# Designing a minibinder against an SHSP domain

An exposed beta strand poses a double chemical problem: its backbone needs hydrogen-bond partners, while its mix of aromatic and charged side chains needs compatible neighbours. Here the strand belongs to an SHSP domain-containing protein from Campylobacterota.

Target sequence: MSHKKLMLSLVASLTLSASMYAFGGFTLNLNDELKHNHQLIKEYKDKVQLLEERNKFLLAEKAKNPKLYEEKKLYEESKESYIYRIKLNGAEANKVSFTIKDHFLSIEMNLKSEEKTNSSYYVSSRYFSEIYAIPKNVDESKIKHEVDGDYFVIVMPKNK

Starting 85-residue binder: MIYIRFEARGDVDDDDELLDAARAVARAASAAMDRILAEYADEPLLRIRHTREASLLQRPGSPRRYDEVHRIYVARPGEDLDDLR

Predicted starting complex, target first:
């Protein structure tokens, strides 16, 4: 009997420091900490209120055209197919790498690196990869992908 | 859901130190992915996500600030990965 009920979150932190550089000192004062915490709580409450007001506006806009704003499920299973969706978040769909090997389907995306210059130099990048175990009742040669709005969609038709 | 995180961060002026740190964290993430794929090869419908976020900031008069994080998630198809980085 399999015991694979597994919502398991394992955090393994491996920090590799080339240089560590600390600024300033640490001071512990109970009254200062309490004051700081009260200020943070106020700031969070203000932000919560702004987000609640923004959500109220978004819900009203959604109600005007509900099908236009319908959120897509990331995973669906029907009698005919398994369907997986991945948000592109502005990534170009034609630059998504799509590979099937050893009964696994892989997608990879490199999100745009941004470079800003004024008195400072900043570079960032993001890599994204997902791997799917292909079900045994799927003919791998019939797996297809398509773009639907901001989603990259993988369709795995079931065998008849 | 299984979540594994590897991180390299710090101030770095030497390009060789930066490259060594980036390679070490990438190697750790790659090894973890290999172990996950080997251990879960027979588990149907698993969804495995690997992300890397990296940044390098240089400001006048300061060492370069490097930050790189690898995140690995092992999830069943119905588990929500959309809000995770």
């Amino acid at each position: 009997m399999s015991h694979k009920k597994l919502m398991l979150s394992l955090v393994a932190s491996l920090t590799l420091s080339a240089s560590m550089y600390a600024f300033g000192g640490f001071t512990l004062n109970l009254n200062d900490e309490l004051k700081h915490n009260h200020q943070l709580i106020k700031e969070y409450k203000d932000k919560v209120q702004l987000l609640e007001e923004r959500n109220k506006f978004l819900l009203a806009e959604k109600a005007k055209n509900p099908k236009l704003y319908e959120e897509k499920k990331l995973y669906e299973e029907s009698k005919e197919s398994y369907i997986y969706r991945i948000k592109l978040n502005g990534a170009e769909a034609n630059k998504v790498s799509f590979t099937i090997k050893d009964h696994f389907l892989s997608i990879e995306m490199n999100l745009k690196s941004e470079e800003k210059t004024n008195s400072s130099y900043y570079v960032s990048s993001r890599y994204f990869s997902e791997i799917y175990a292909i079900p045994k009742n799927v003919d791998e040669s019939k797996i297809k992908h398509e773009v639907d709005g901001d989603y990259f969609v993988i369709v795995m038709p079931k065998n008849k | 859901m299984i979540y594994i995180r590897f991180e390299a961060r710090g101030d770095v002026d030497d390009d060789d130190e930066l490259l060594d740190a980036a390679r070490a964290v990438a190697r750790a993430a790659s090894a973890a992915m290999d172990r996950i794929l080997a251990e879960y090869a027979d588990e149907p419908l698993l969804r495995i996500r690997h992300t890397r976020e990296a940044s390098l900031l240089q400001r006048p008069g300061s060492p370069r600030r490097y930050d790189e994080v690898h995140r690995i998630y092992v999830a069943r198809p119905g588990e929500d990965l959309d809000d995770l980085r």

Every structure, gain, loss and tie below is computed rather than measured. Each design mutates the baseline, the best binder so far.

## Design 1

Does changing V to Y at position 12, R to A at 49, A to Y at 54 and G to V at 78 leave binding intact?

No, predicted binding is severely impaired. Alanine cannot reproduce binder R49's salt bridge to target E130, but without a reliable pose the cause is uncertain.

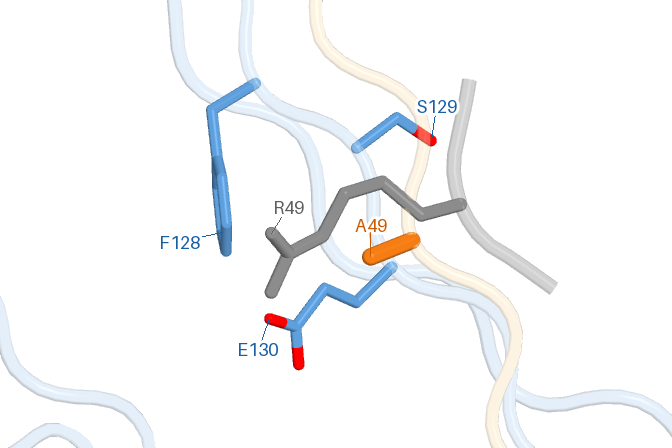
R to A at position 49 (old side chain gray, new orange) beside target F128, S129 and E130 (blue). Each close-up shows one of several predicted models, with close polar atoms joined by dashes; the description keeps to bonds found in a majority of the models.

## Design 2

Is changing R to Q at position 9, A to Q at 28, A to L at 41 and Q to Y at 58 a predicted improvement?

No, a step backward. Binder L41 and Y58 settle against target F104 and Y121, but binder R47 loses its hydrogen bond to target R85's backbone, perhaps outweighing that packing.

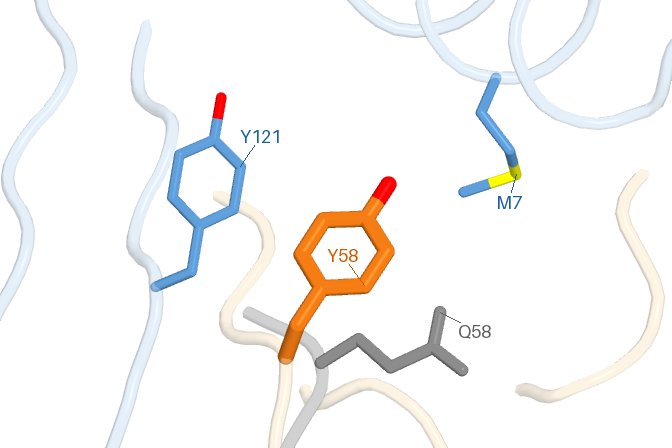
Q to Y at position 58, near target M7 and Y121.

## Design 3

Does changing I to D at position 2, Y to F at 3 and R to G at 9 make a stronger binder?

No, it is predicted to be far weaker. No dependable pose emerges; aspartate and glycine, both poor strand formers, may destabilize the binder's first strand.

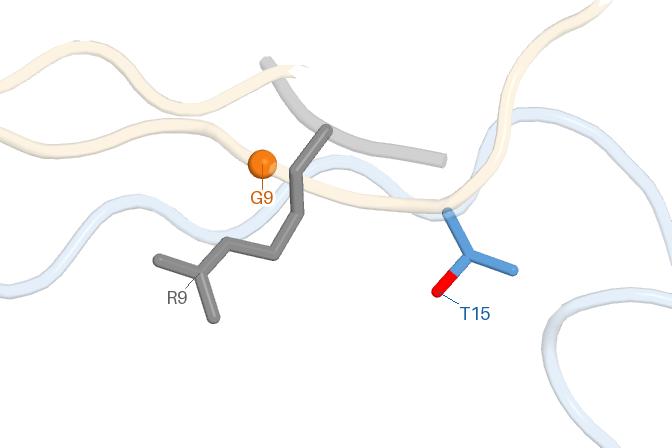
R to G at position 9, near target T15.

## Design 4

With G to P at position 10, E to L at 53, A to G at 54 and R to M at 76, would binding stay the same?

No, predicted binding falls sharply, leaving the pose uncertain. Leucine cannot keep the salt bridge to target R126, and proline and glycine may disrupt the binder's strands.

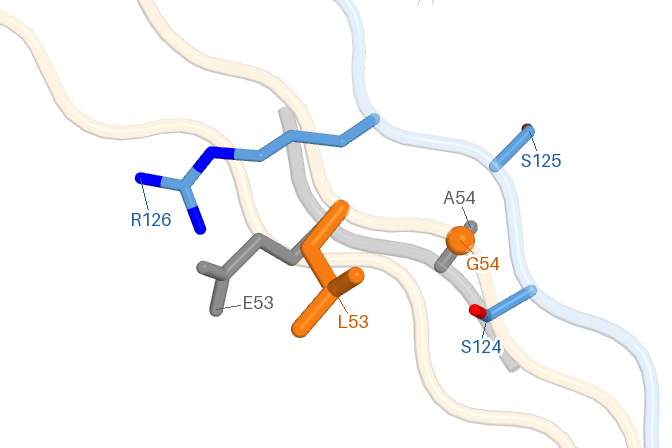
E to L at position 53 and A to G at 54, near target S124, S125 and R126.

## Design 5

Does binding survive A to E at position 28, T to I at 51, E to D at 53 and R to L at 85?

Yes, predicted binding improves, making this the baseline. Binder L85 nestles against target M109 and F128, a hydrophobic patch that probably suits leucine better than arginine. Binder I51 adds packing against target R126, while binder D53 keeps the salt bridge. No single mutation can be credited.

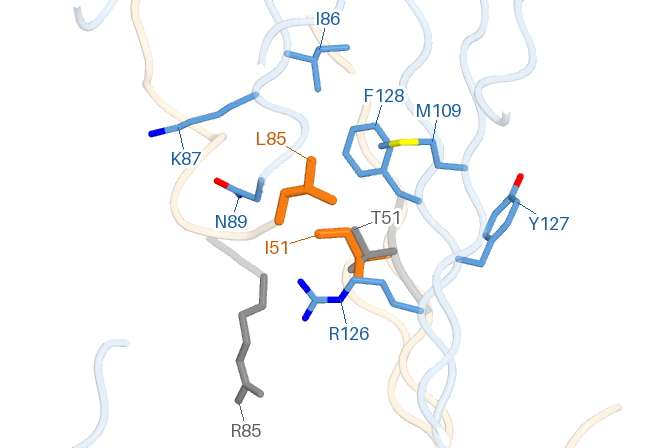
R to L at position 85 and T to I at 51, near target M109, R126 and F128.

## Design 6

Is changing A to E at position 21, R to N at 49 and L to D at 84 expected to beat the baseline?

No, it fares worse. Binder N49 hydrogen-bonds to target S129 and E130, apparently a poor exchange for arginine's salt bridge and contact with target F128.

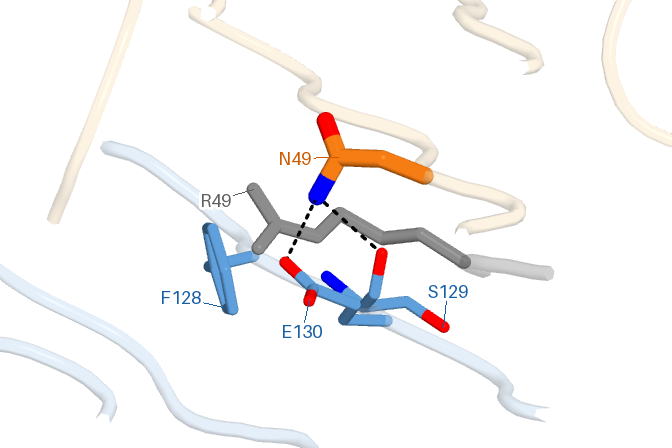
R to N at position 49, near target F128, S129 and E130.

## Design 7

Is the binder stronger with L to G at position 45, P to D at 60 and L to I at 81?

Yes, it is predicted to be stronger and becomes the baseline. Binder D60 gains a backbone hydrogen bond with target S119, plausibly because it has the amide hydrogen proline lacks. Binder L85 also reaches target L88.

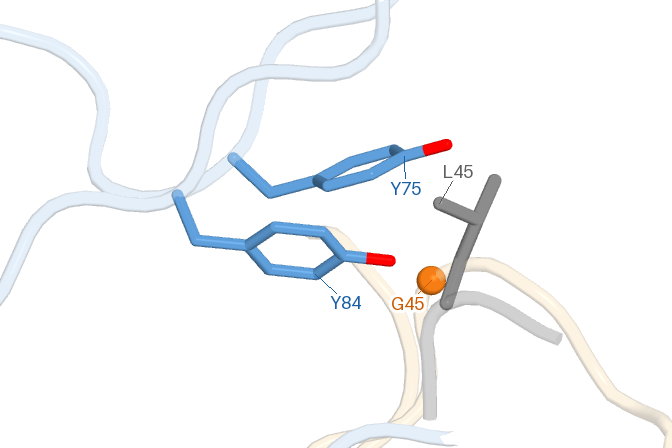
L to G at position 45, near target Y75 and Y84.

## Design 8

Would binding be unchanged by E to W at position 43, I to R at 48, R to I at 49 and L to K at 57?

No, computed binding drops steeply. Binder I49 forfeits the salt bridge to target E130, and binder R48 puts charge against hydrophobic target I131. Either could hurt.

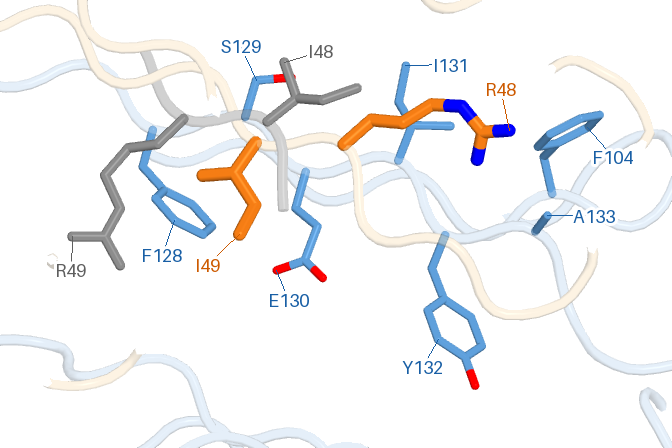
I to R at position 48 and R to I at 49, near target F128, E130 and I131.

## Design 9

Does changing I to V at position 4, E to D at 43 and L to H at 57 preserve binding?

No, modelled binding weakens. Binder H57 still meets target Y122, while binder R47 leaves target L74. These contacts offer no clear explanation.

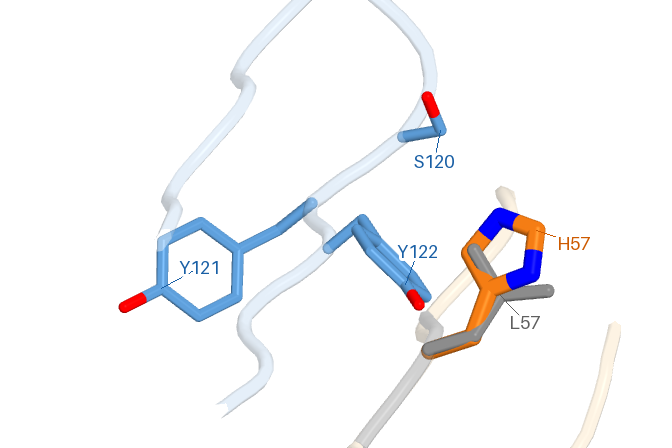
L to H at position 57, near target Y122.

## Design 10

Do predictions favor M to L at position 1, G to L at 10, R to N at 47 and D to Y at 53?

No, this is a large setback, with no trustworthy pose. Removing the binder charges that pair with target E130 and R126 is a plausible cause.

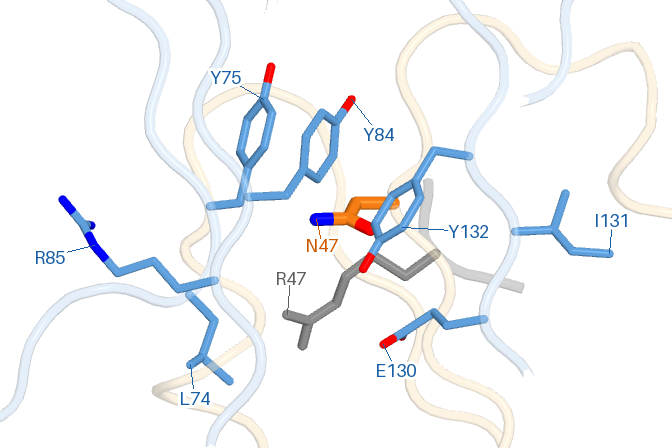
R to N at position 47, overlaid on the earlier pose, near target L74, E130 and Y132.

## Design 11

Does changing V to L at position 12, R to P at 52 and A to K at 54 strengthen binding?

No, predicted binding is much weaker. Backbone pairing persists, but binder I51 leaves target F128 and binder D53 loses its salt bridge. Proline may distort the strand.

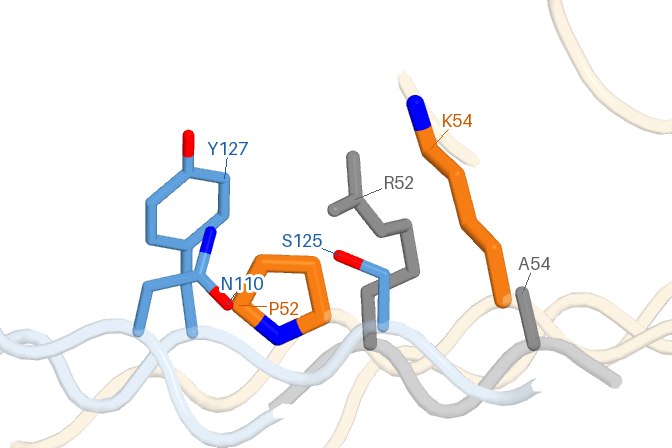
R to P at position 52 and A to K at 54, near target S125 and Y127.

## Design 12

With V to L at position 12, E to L at 17, R to Q at 49 and R to L at 52, would binding hold steady?

Yes, predicted binding is about equal, so the baseline stays. Binder Q49 retains contact with target F128 and hydrogen-bonds to target E130, perhaps standing in for arginine. Binder L52 preserves backbone pairing and packing with target Y127.

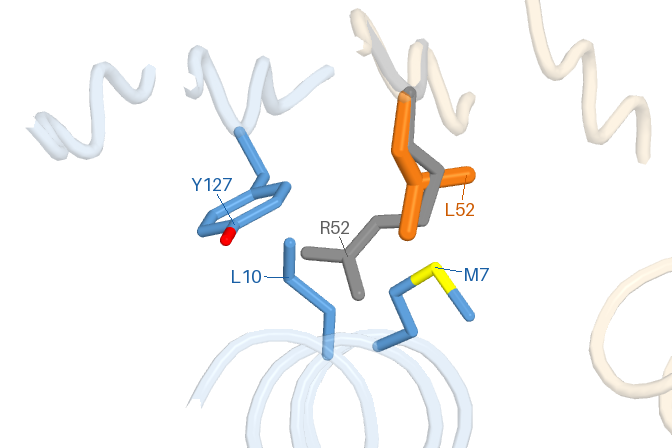
R to L at position 52, near target M7, L10 and Y127.

## Design 13

Does binding withstand A to I at position 41, D to E at 53 and I to V at 81?

No, it is predicted to decline. Binder E53 keeps the salt bridge to target R126 and only glancing contacts disappear, so the reason is unclear.

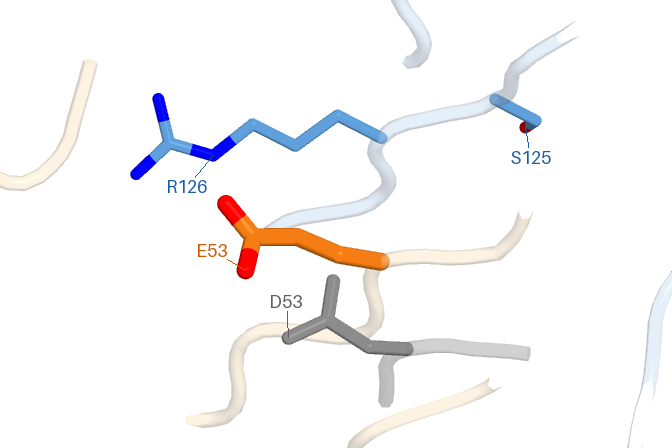
D to E at position 53, near target S125 and R126.

## Design 14

Is changing A to N at position 21, E to L at 43, I to Y at 48 and H to Q at 50 a predicted advance?

No, it is roughly equal and is not carried forward. Binder Y48 and Q50 keep their backbone bonds to target I131 and S129, which may explain the tolerance.

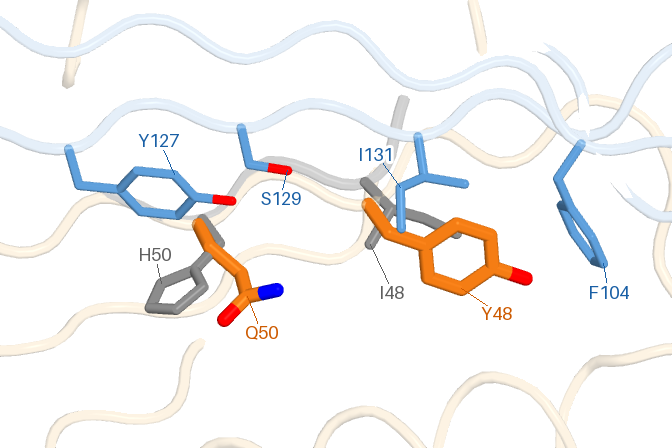
I to Y at position 48 and H to Q at 50, near target S129 and I131.

## Design 15

Is binding tighter with R to L at position 9 and R to Y at 49?

No, it is modelled as far weaker. Binder Y49 trades the salt bridge to target E130 for a hydrogen bond. Glutamine does likewise in design 12, so tyrosine's bulk or the other mutation may be responsible.

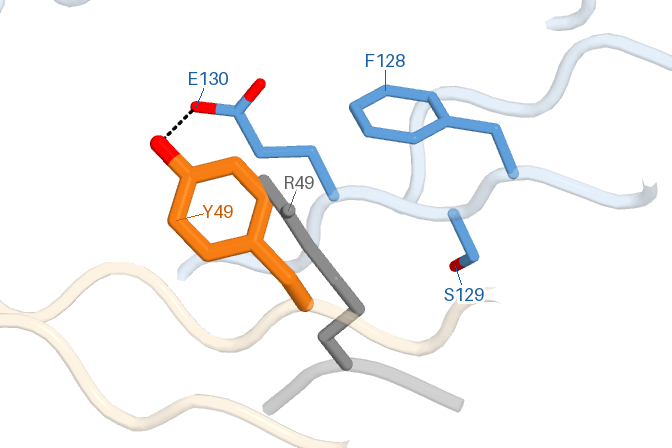
R to Y at position 49, near target F128 and E130.

## Design 16

Would binding stay level with F to W at position 6, A to L at 41, R to K at 49 and L to Y at 85?

No, a large decrease is predicted. Despite its charge, binder K49 makes no salt bridge to target E130. Binder Y85 loses leucine's hydrophobic contacts, perhaps being too large.

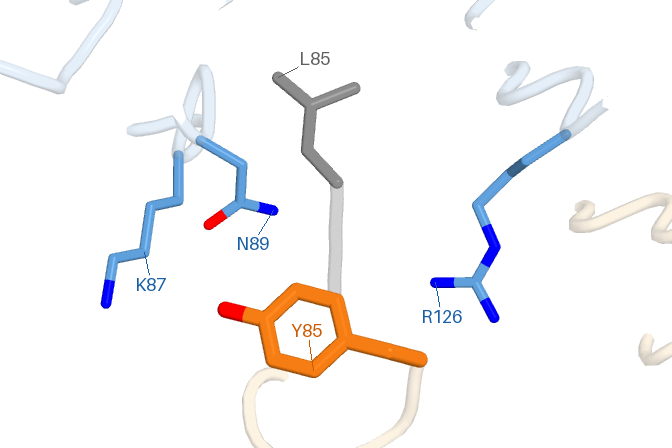
L to Y at position 85, near target K87, N89 and R126.

## Design 17

Is binding intact after V to G at position 12, D to E at 53, D to P at 60 and L to R at 85?

No, predicted binding suffers badly. Binder R85 abandons the hydrophobic patch and sits near target R126, where repulsion is likely. Binder P60 loses the backbone bond to target S119.

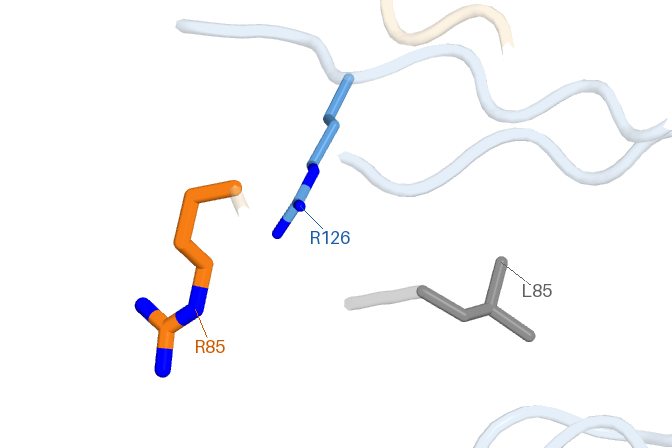
L to R at position 85, near target R126.

## Design 18

Is changing Q to G at position 58 and L to D at 84 predicted to improve on the baseline?

Yes, and both mutations are kept. Their backbone bonds persist, while binder D83 gains a salt bridge to target R126, a possible source of the gain. Binder D84 also appears in the poorer design 6, so its own contribution is unresolved.

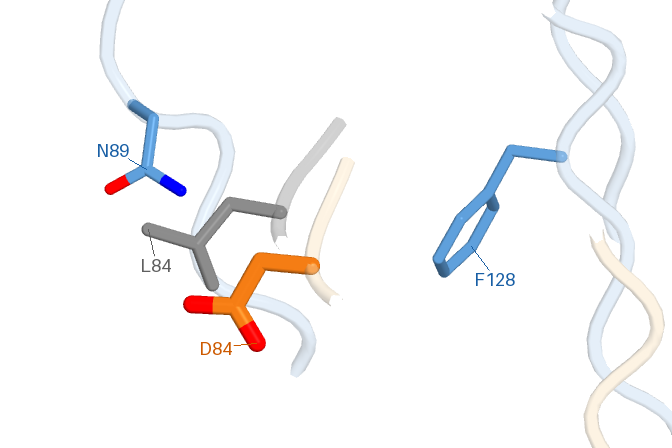
L to D at position 84, near target N89 and F128.

## What does this target want from a binder?

The overall best is design 18, which inherits the mutations of designs 5 and 7 and is predicted to bind far better than the start.

Final sequence: MIYIRFEARGDVDDDDELLDAARAVAREASAAMDRILAEYADEPGLRIRHIRDASLLGRDGSPRRYDEVHRIYVARPGEDIDDDL

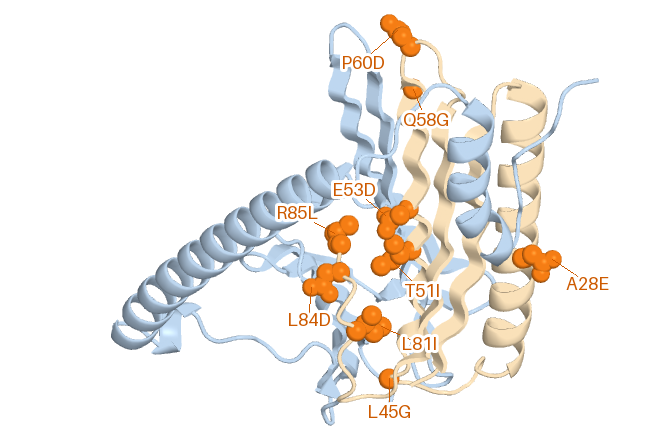
The final complex, with the target pale blue, the binder pale orange and side chains that differ from the start as orange spheres.

The predictions favor backbone pairing from binder position 48 to 60, running along target I131 back to S119. On that scaffold they favor binder arginines at 47 and 49 for target E130, isoleucine at 51 for target F128, and aspartates at 53 and 83 for target R126. Binder L37 covers target F104 and I131, while binder L85 fits among target L88, A91, M109 and F128.

They disfavor proline along the pairing stretch, arginine at binder position 48, and tyrosine or arginine at 85. Among replacements at 49, only glutamine appears in a design that matches its baseline. Because the mutations come in groups, each preference remains an inference.